# A minibinder against a Bacillota stealth family protein

A tryptophan on one of the target's helices is the landmark of this site, which also takes in a strand edge and a pair of phenylalanines. The target is a stealth family protein from Bacillota, possibly a single domain of it, and the binder has 93 residues. All structures and outcomes here are computed, and none has been checked by experiment.

Target sequence: MRKVDKNTQDIDFVITWVDGNDLEWKREKAARLGHTDMDISVNADDRKEQYRDWDNLRYWFRGMEKYAPWVRKVHFVTWGHIPQWLNTKHPKLNIVCHEDFIPQKFLPTFNSHTIEWNFHRIPGLTEQFVYFNDDMFLLKPVYMEDFF

Starting binder: GKPRYLITPSRLRASPDDGSSSRRFFLILKFIRPDGSTVRAAVSAISADADDDELRRFARQIASRADSAREVFGDDADLDLDGALSAIEALRQ

Structure prediction before any mutation:
Amino acid sequence: MRKVDKNTQDIDFVITWVDGNDLEWKREKAARLGHTDMDISVNADDRKEQYRDWDNLRYWFRGMEKYAPWVRKVHFVTWGHIPQWLNTKHPKLNIVCHEDFIPQKFLPTFNSHTIEWNFHRIPGLTEQFVYFNDDMFLLKPVYMEDFF
Amino acid sequence: GKPRYLITPSRLRASPDDGSSSRRFFLILKFIRPDGSTVRAAVSAISADADDDELRRFARQIASRADSAREVFGDDADLDLDGALSAIEALRQ
């Protein structure tokens, strides 16, 4: 039987999520990025994004519970918006706002990679984590050895 | 001086298949922080059956990550993300 440190076997998940219909978020993004447009309209066929954002996030959590129940914590990374249906008191769920882990000199940020490179600063993050953006879903059982 | 972070692909890990011949490979990044602690992050996946267009899109995503890492860390990080593309293309053999 191998003896291991408590944290060397634990795996966390990190998921980023944006409510694209949040007016304050849209306003701050437009003010910050008005000269460097990322082409958000590449997804132009999905203009009813409010339905999709909530459905997709629900499916993501269902997939995680069904297919990766061994996960220690899910760090839900948000600009500051939280879906009303989300059980924020779930023992595996950690709500993380950008200012909780991103150095002030980068804030406010709307660059997903800038956010990603700061994940290692999330308080309580284990030494091994899997990053999901909001369009990556578990569709079948997965195991710790699939990642690490 | 040596960089204060080392960020490099540590390996590509095949996931179990769902009964098809298609396998996925995860890009695992290893962060060695200035205090000596490490974090391993599984950040991307690509199908072993990926076609050239999928590989090119994956390459652009990795390049964009490298550019943003230089913005965040400056010279504090040693980044070898370009090598991941070569390793993935070799797995198609």
């Amino acid at each position: 039987m191998r003896k291991v440190d408590k944290n060397t076997q634990d795996i966390d998940f990190v998921i980023t999520w944006v409510d694209g219909n949040d007016l304050e978020w849209k306003r701050e993004k437009a003010a910050r990025l008005g000269h460097t447009d990322m082409d958000i309209s590449v997804n132009a066929d999905d203009r009813k994004e409010q339905y999709r954002d909530w459905d997709n996030l629900r499916y993501w959590f269902r997939g995680m519970e069904k297919y990766a129940p061994w996960v220690r914590k899910v760090h839900f990374v948000t600009w500051g918006h939280i879906p009303q249906w989300l059980n924020t008191k779930h023992p595996k769920l950690n709500i993380v706002c950008h200012e909780d882990f991103i150095p002030q000199k980068f804030l406010p940020t709307f660059n997903s990679h800038t956010i990603e490179w700061n994940f290692h600063r999330i308080p309580g993050l284990t030494e091994q984590f899997v990053y999901f953006n909001d369009d990556m879903f578990l569709l079948k059982p997965v195991y710790m050895e699939d990642f690490f | 001086g040596k960089p204060r972070y080392l960020i490099t692909p540590s390996r590509l890990r095949a996931s179990p298949d769902d009964g098809s011949s298609s396998r996925r490979f995860f890009l695992i990044l290893k962060f060695i922080r200035p205090d000596g602690s490490t974090v391993r992050a599984a950040v991307s996946a690509i199908s072993a059956d990926a076609d050239d267009d999928e590989l090119r899109r994956f390459a652009r995503q990795i390049a964009s990550r490298a550019d943003s890492a230089r913005e965040v860390f400056g010279d504090d990080a040693d980044l070898d993300l370009d090598g991941a593309l070569s390793a993935i293309e070799a797995l198609r053999q």

Initially, the binder's helix and second strand surround target Trp117, while its third strand pairs with the target backbone at Glu127, Phe129 and Tyr131. Each variant mutates the working design, the best binder so far, and is compared with it.

## The paired strand and the helix

The first variant is p.Arg40Trp + p.Glu71Gln. Binder Arg40 joins the strand pairing and contacts target Gln128 and Phe148, while Glu71, on the helix, grazes target Phe106. Predicted binding is greatly reduced, and no reliable complex emerges. A bulky indole may disrupt the pairing, though neither mutation is tested alone.

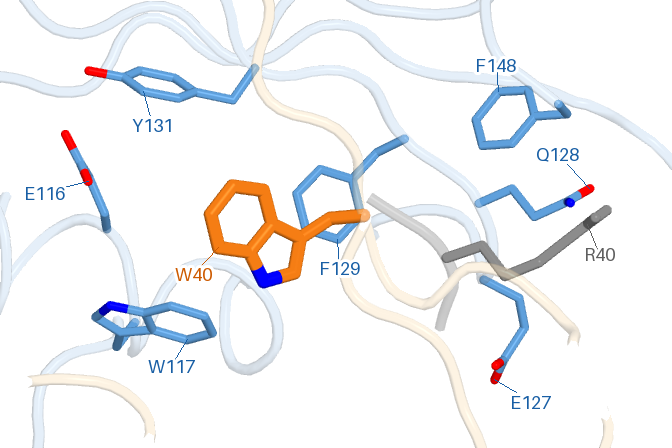
The p.Arg40Trp site near target Gln128, Phe129 and Phe148, with the old side chain gray, the new one orange and target residues blue. In every panel, a dashed line is a polar contact in that particular model; the text follows the consensus of the predictions, so the two can differ.

## The loop and the second strand

In p.Pro16Asn + p.Leu29Tyr, the binder's loop proline rests on target Asp146 and its strand leucine on target Trp117. Predicted binding is unchanged. Asn16 brushes target Lys140, and Tyr29 keeps the tryptophan contact, suggesting that a ring can stand in for leucine.

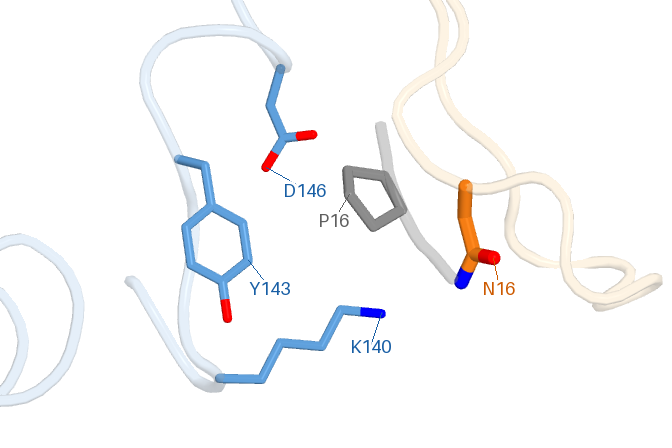
The p.Pro16Asn site with target Lys140, Tyr143 and Asp146.

Next, p.Ser15Pro + p.Asp18Ser replaces loop residues lying against target Asp146 and Lys140, respectively. Predicted binding holds steady. Both contacts become marginal, so they probably contribute little.

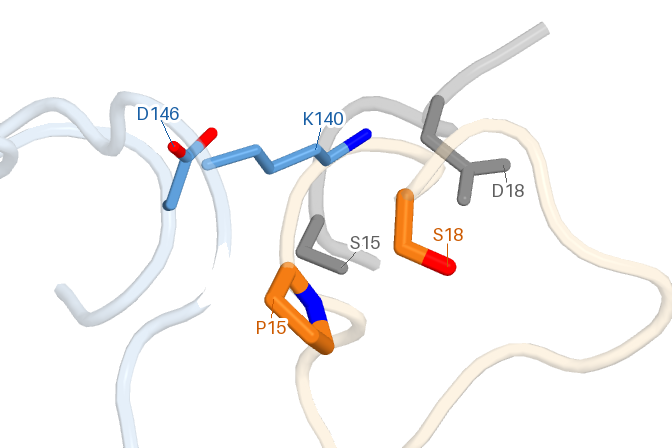
The p.Ser15Pro + p.Asp18Ser sites with target Lys140 and Asp146.

On its own, p.Ser15Arg puts a positive charge on the residue touching target Asp146. Again, predicted binding is unchanged. The arginine lies against target Lys140 and forms no salt bridge with the aspartate. The starting binder remains the working design.

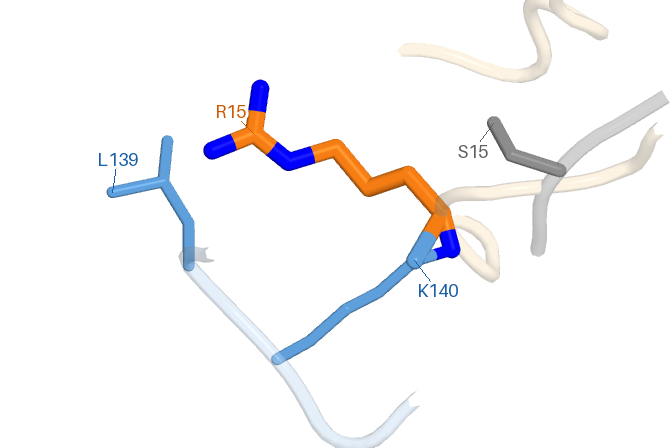
The p.Ser15Arg site with target Leu139 and Lys140, the old binder overlaid on the new pose.

## Around target His120 and Trp117

The mutation p.Val39Lys changes a third-strand valine that sits on target Phe129. Predicted binding is improved, and this becomes the working design. Lys39 lies along target His120 and Glu127 and hydrogen-bonds to the backbone of target Leu125. Its length and terminal amine probably reach polar partners that valine cannot.

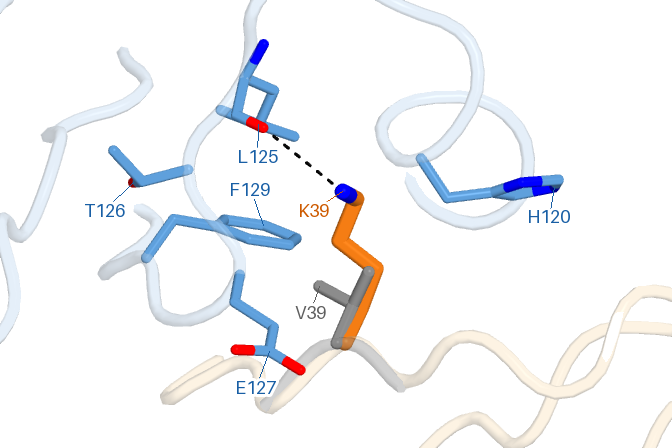
The p.Val39Lys site with target His120, Leu125, Glu127 and Phe129.

With p.Leu29Val + p.Ser64Met, the starting contacts are leucine on target Trp117 and a hydrogen bond from the helix serine to target His113. The pair reduces predicted binding and is dropped. Val29 still meets the tryptophan, but Met64 only skims the histidine. Either the smaller nonpolar surface or the lost hydrogen bond could be responsible.

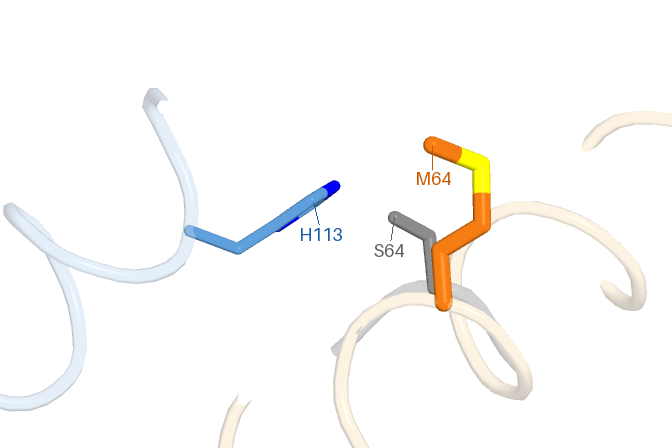
The p.Ser64Met site with target His113.

The variant p.Arg33Asn + p.Ser68Leu alters a second-strand arginine in slight contact with target His120 and a helix serine pressed against target His113. Predicted binding is sharply reduced, leaving no trustworthy pose. Leucine may crowd the helix contact, although the asparagine cannot be ruled out.

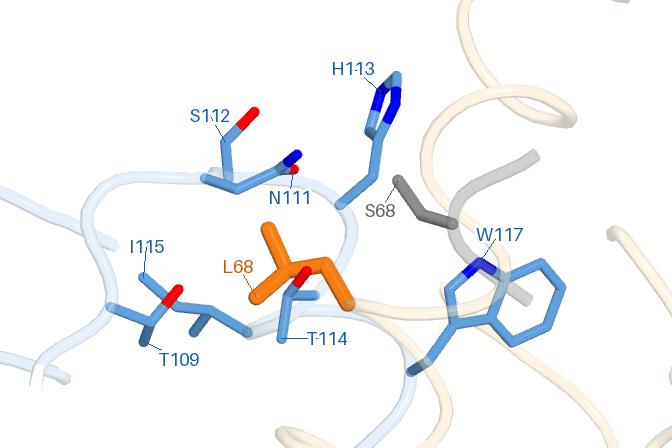
The p.Ser68Leu site near target Asn111, His113 and Trp117, the variant overlaid on the earlier pose.

## The target's phenylalanines and acidic rim

In p.Phe26His + p.Ala41Lys, both original strand residues meet aromatic rings: Phe26 touches target Phe147, and Ala41 target Phe129. Predicted binding is greatly reduced, and the binder cannot be placed with confidence. Both mutations bring polar groups to nonpolar contacts, and lysine may also be too long.

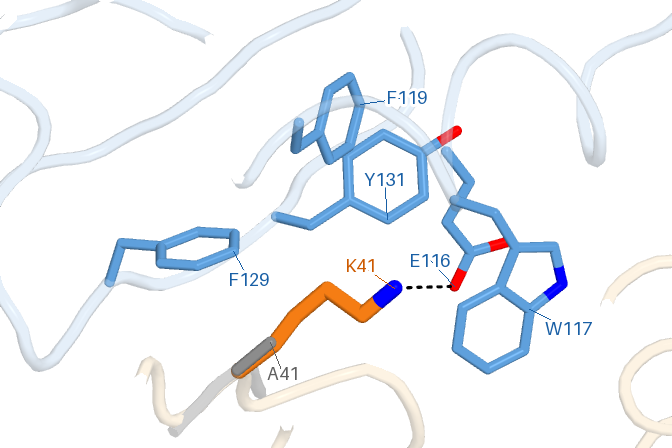
The p.Ala41Lys site with target Glu116, Trp117, Phe129 and Tyr131.

The variant p.Arg13Pro + p.Thr38Val removes a loop arginine hydrogen-bonded to the backbone of target Glu145 and Asp146, and a strand threonine hydrogen-bonded to target Glu127. Predicted binding is improved, so both mutations enter the working design. Pro13 and Val38 make only glancing contacts, while binder Arg33 gains a salt bridge to target Glu127. That exchange of partners may help, as might a stiffer loop, but the contacts do not clearly explain the gain.

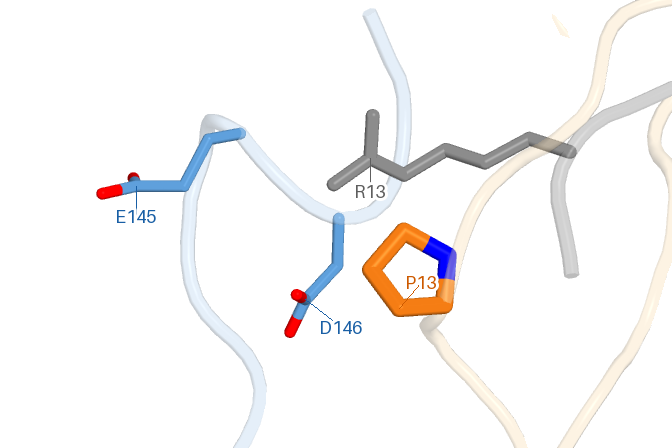
The p.Arg13Pro site with target Glu145 and Asp146, the old binder overlaid on the new pose.

## The sheet face and strand edge

In p.Leu29Tyr + p.Ala41Trp, the leucine starts against target Glu116 and Trp117, and the alanine against target Phe129. Predicted binding is heavily reduced. Both new rings touch target Trp117, and binder Val43 and Leu79 lose contacts. Since Tyr29 is tolerated in an earlier variant, crowding by Trp41 is the likelier cause.

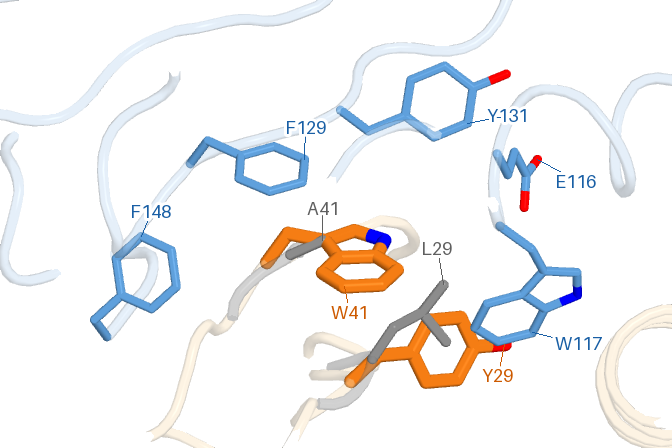
The p.Leu29Tyr + p.Ala41Trp sites with target Glu116, Trp117 and Phe129.

Further along the third strand, p.Val43Met + p.Ser44Pro changes a valine touching target Glu116 and Tyr131 and a serine with no consistent partner. Predicted binding is reduced. Met43 keeps both contacts and Pro44 reaches target Tyr131 and Met136, but binder Gln61 and Ser64 lose their hydrogen bonds to target His113. The altered strand may displace the helix.

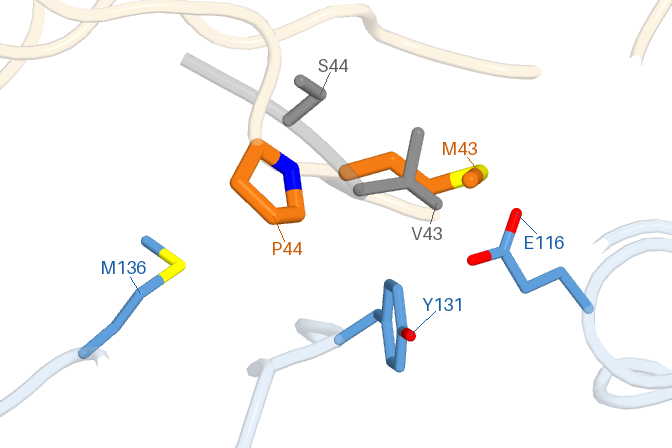
The p.Val43Met + p.Ser44Pro sites with target Glu116, Tyr131 and Met136.

The single mutation p.Arg33Tyr replaces the arginine that forms a salt bridge with target Glu127. It leaves predicted binding unchanged and is not kept. Tyr33 rests on target His120 and hydrogen-bonds to it, apparently an even trade.

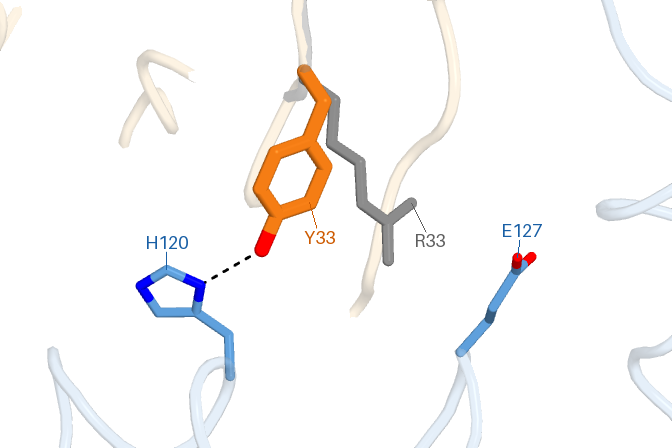
The p.Arg33Tyr site with target His120 and Glu127.

For p.Phe31Tyr + p.Ala42Val, the phenylalanine begins against target Trp117 and His120, while the alanine joins the strand pairing and touches target Val130 and Phe148. Predicted binding is unchanged, and the working design stands. Tyr31 hydrogen-bonds to the backbone of target Glu116, and Val42 also reaches target Phe147. Binder Arg33 loses its salt bridge, perhaps offsetting these additions.

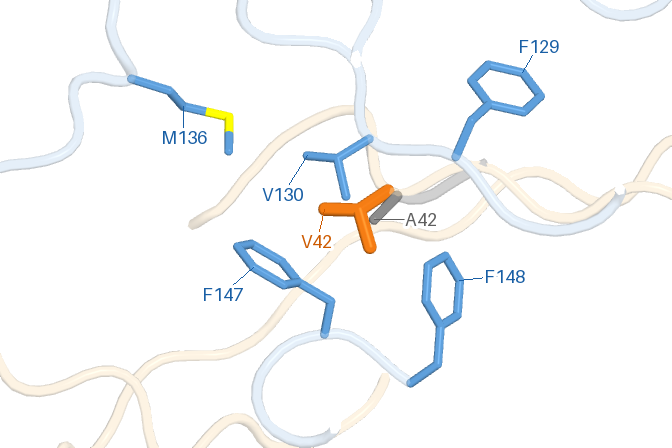
The p.Ala42Val site with target Val130, Phe147 and Phe148.

The variant p.Ala41Gly + p.Ala42Val changes neighbouring alanines, one on target Phe129 and the other on target Val130 and Phe148. Predicted binding is improved, and both mutations are carried forward. Gly41 scarcely meets the phenylalanine, Val42 preserves the pairing and packing, and binder Arg40 gains a hydrogen bond to target Gln128. Glycine may let the strands settle closer while valine fills space, but their effects are not separated.

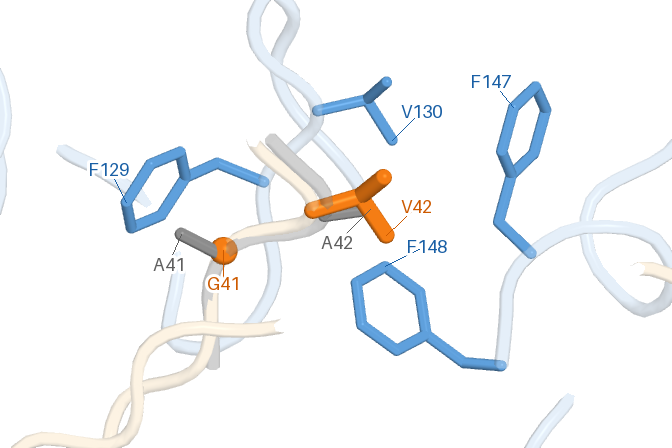
The p.Ala41Gly + p.Ala42Val sites with target Phe129, Val130 and Phe148.

With p.Leu29Gln, the leucine on target Trp117 becomes polar. This reduces predicted binding, and the leucine stays. Gln29 retains the contact, but binder Phe31 loses target Phe129 and binder Val43 loses target Glu116. An amide probably suits the indole less well than the broad nonpolar surface of leucine or tyrosine.

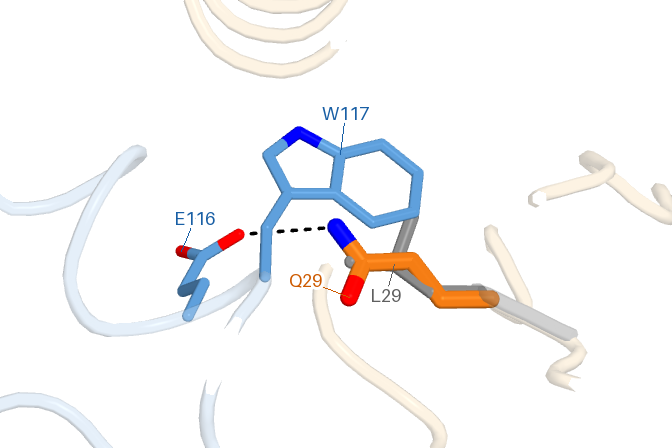
The p.Leu29Gln site with target Glu116 and Trp117.

## The whole interface

The best design carries p.Arg13Pro + p.Thr38Val + p.Val39Lys + p.Ala41Gly + p.Ala42Val. Its predicted binding is greatly improved over the start, and its interface is modelled with confidence.

Final binder: GKPRYLITPSRLPASPDDGSSSRRFFLILKFIRPDGSVKRGVVSAISADADDDELRRFARQIASRADSAREVFGDDADLDLDGALSAIEALRQ

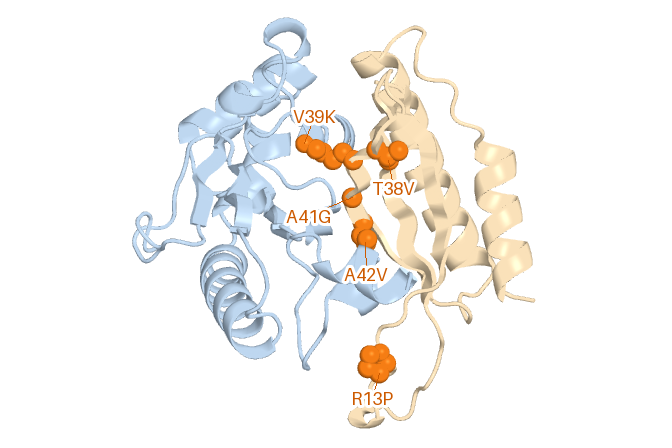
The final complex, with the target pale blue, the binder pale orange and side chains that differ from the start as orange spheres.

The predictions favor a nonpolar enclosure for target Trp117, built from binder Leu29, Phe31, Ala69, Val72 and Phe73. They also favor intact strand pairing through binder positions 40 and 42, with lysine at 39 reaching the target backbone, a very small residue at 41, and valine at 42 alongside Gly41. The best design keeps Phe26 and Ile28 on target Phe147 and Phe148, and small polar serines at 64 and 68 beside target His113. Binder position 33 accepts arginine or tyrosine, and loop positions 15, 16 and 18 appear permissive.

The predictions disfavor glutamine at binder position 29. On the weaker evidence of paired mutations, they also argue against large side chains at 41, tryptophan at 40, bulky nonpolar replacements for the helix serines, and methionine at 43 with proline at 44.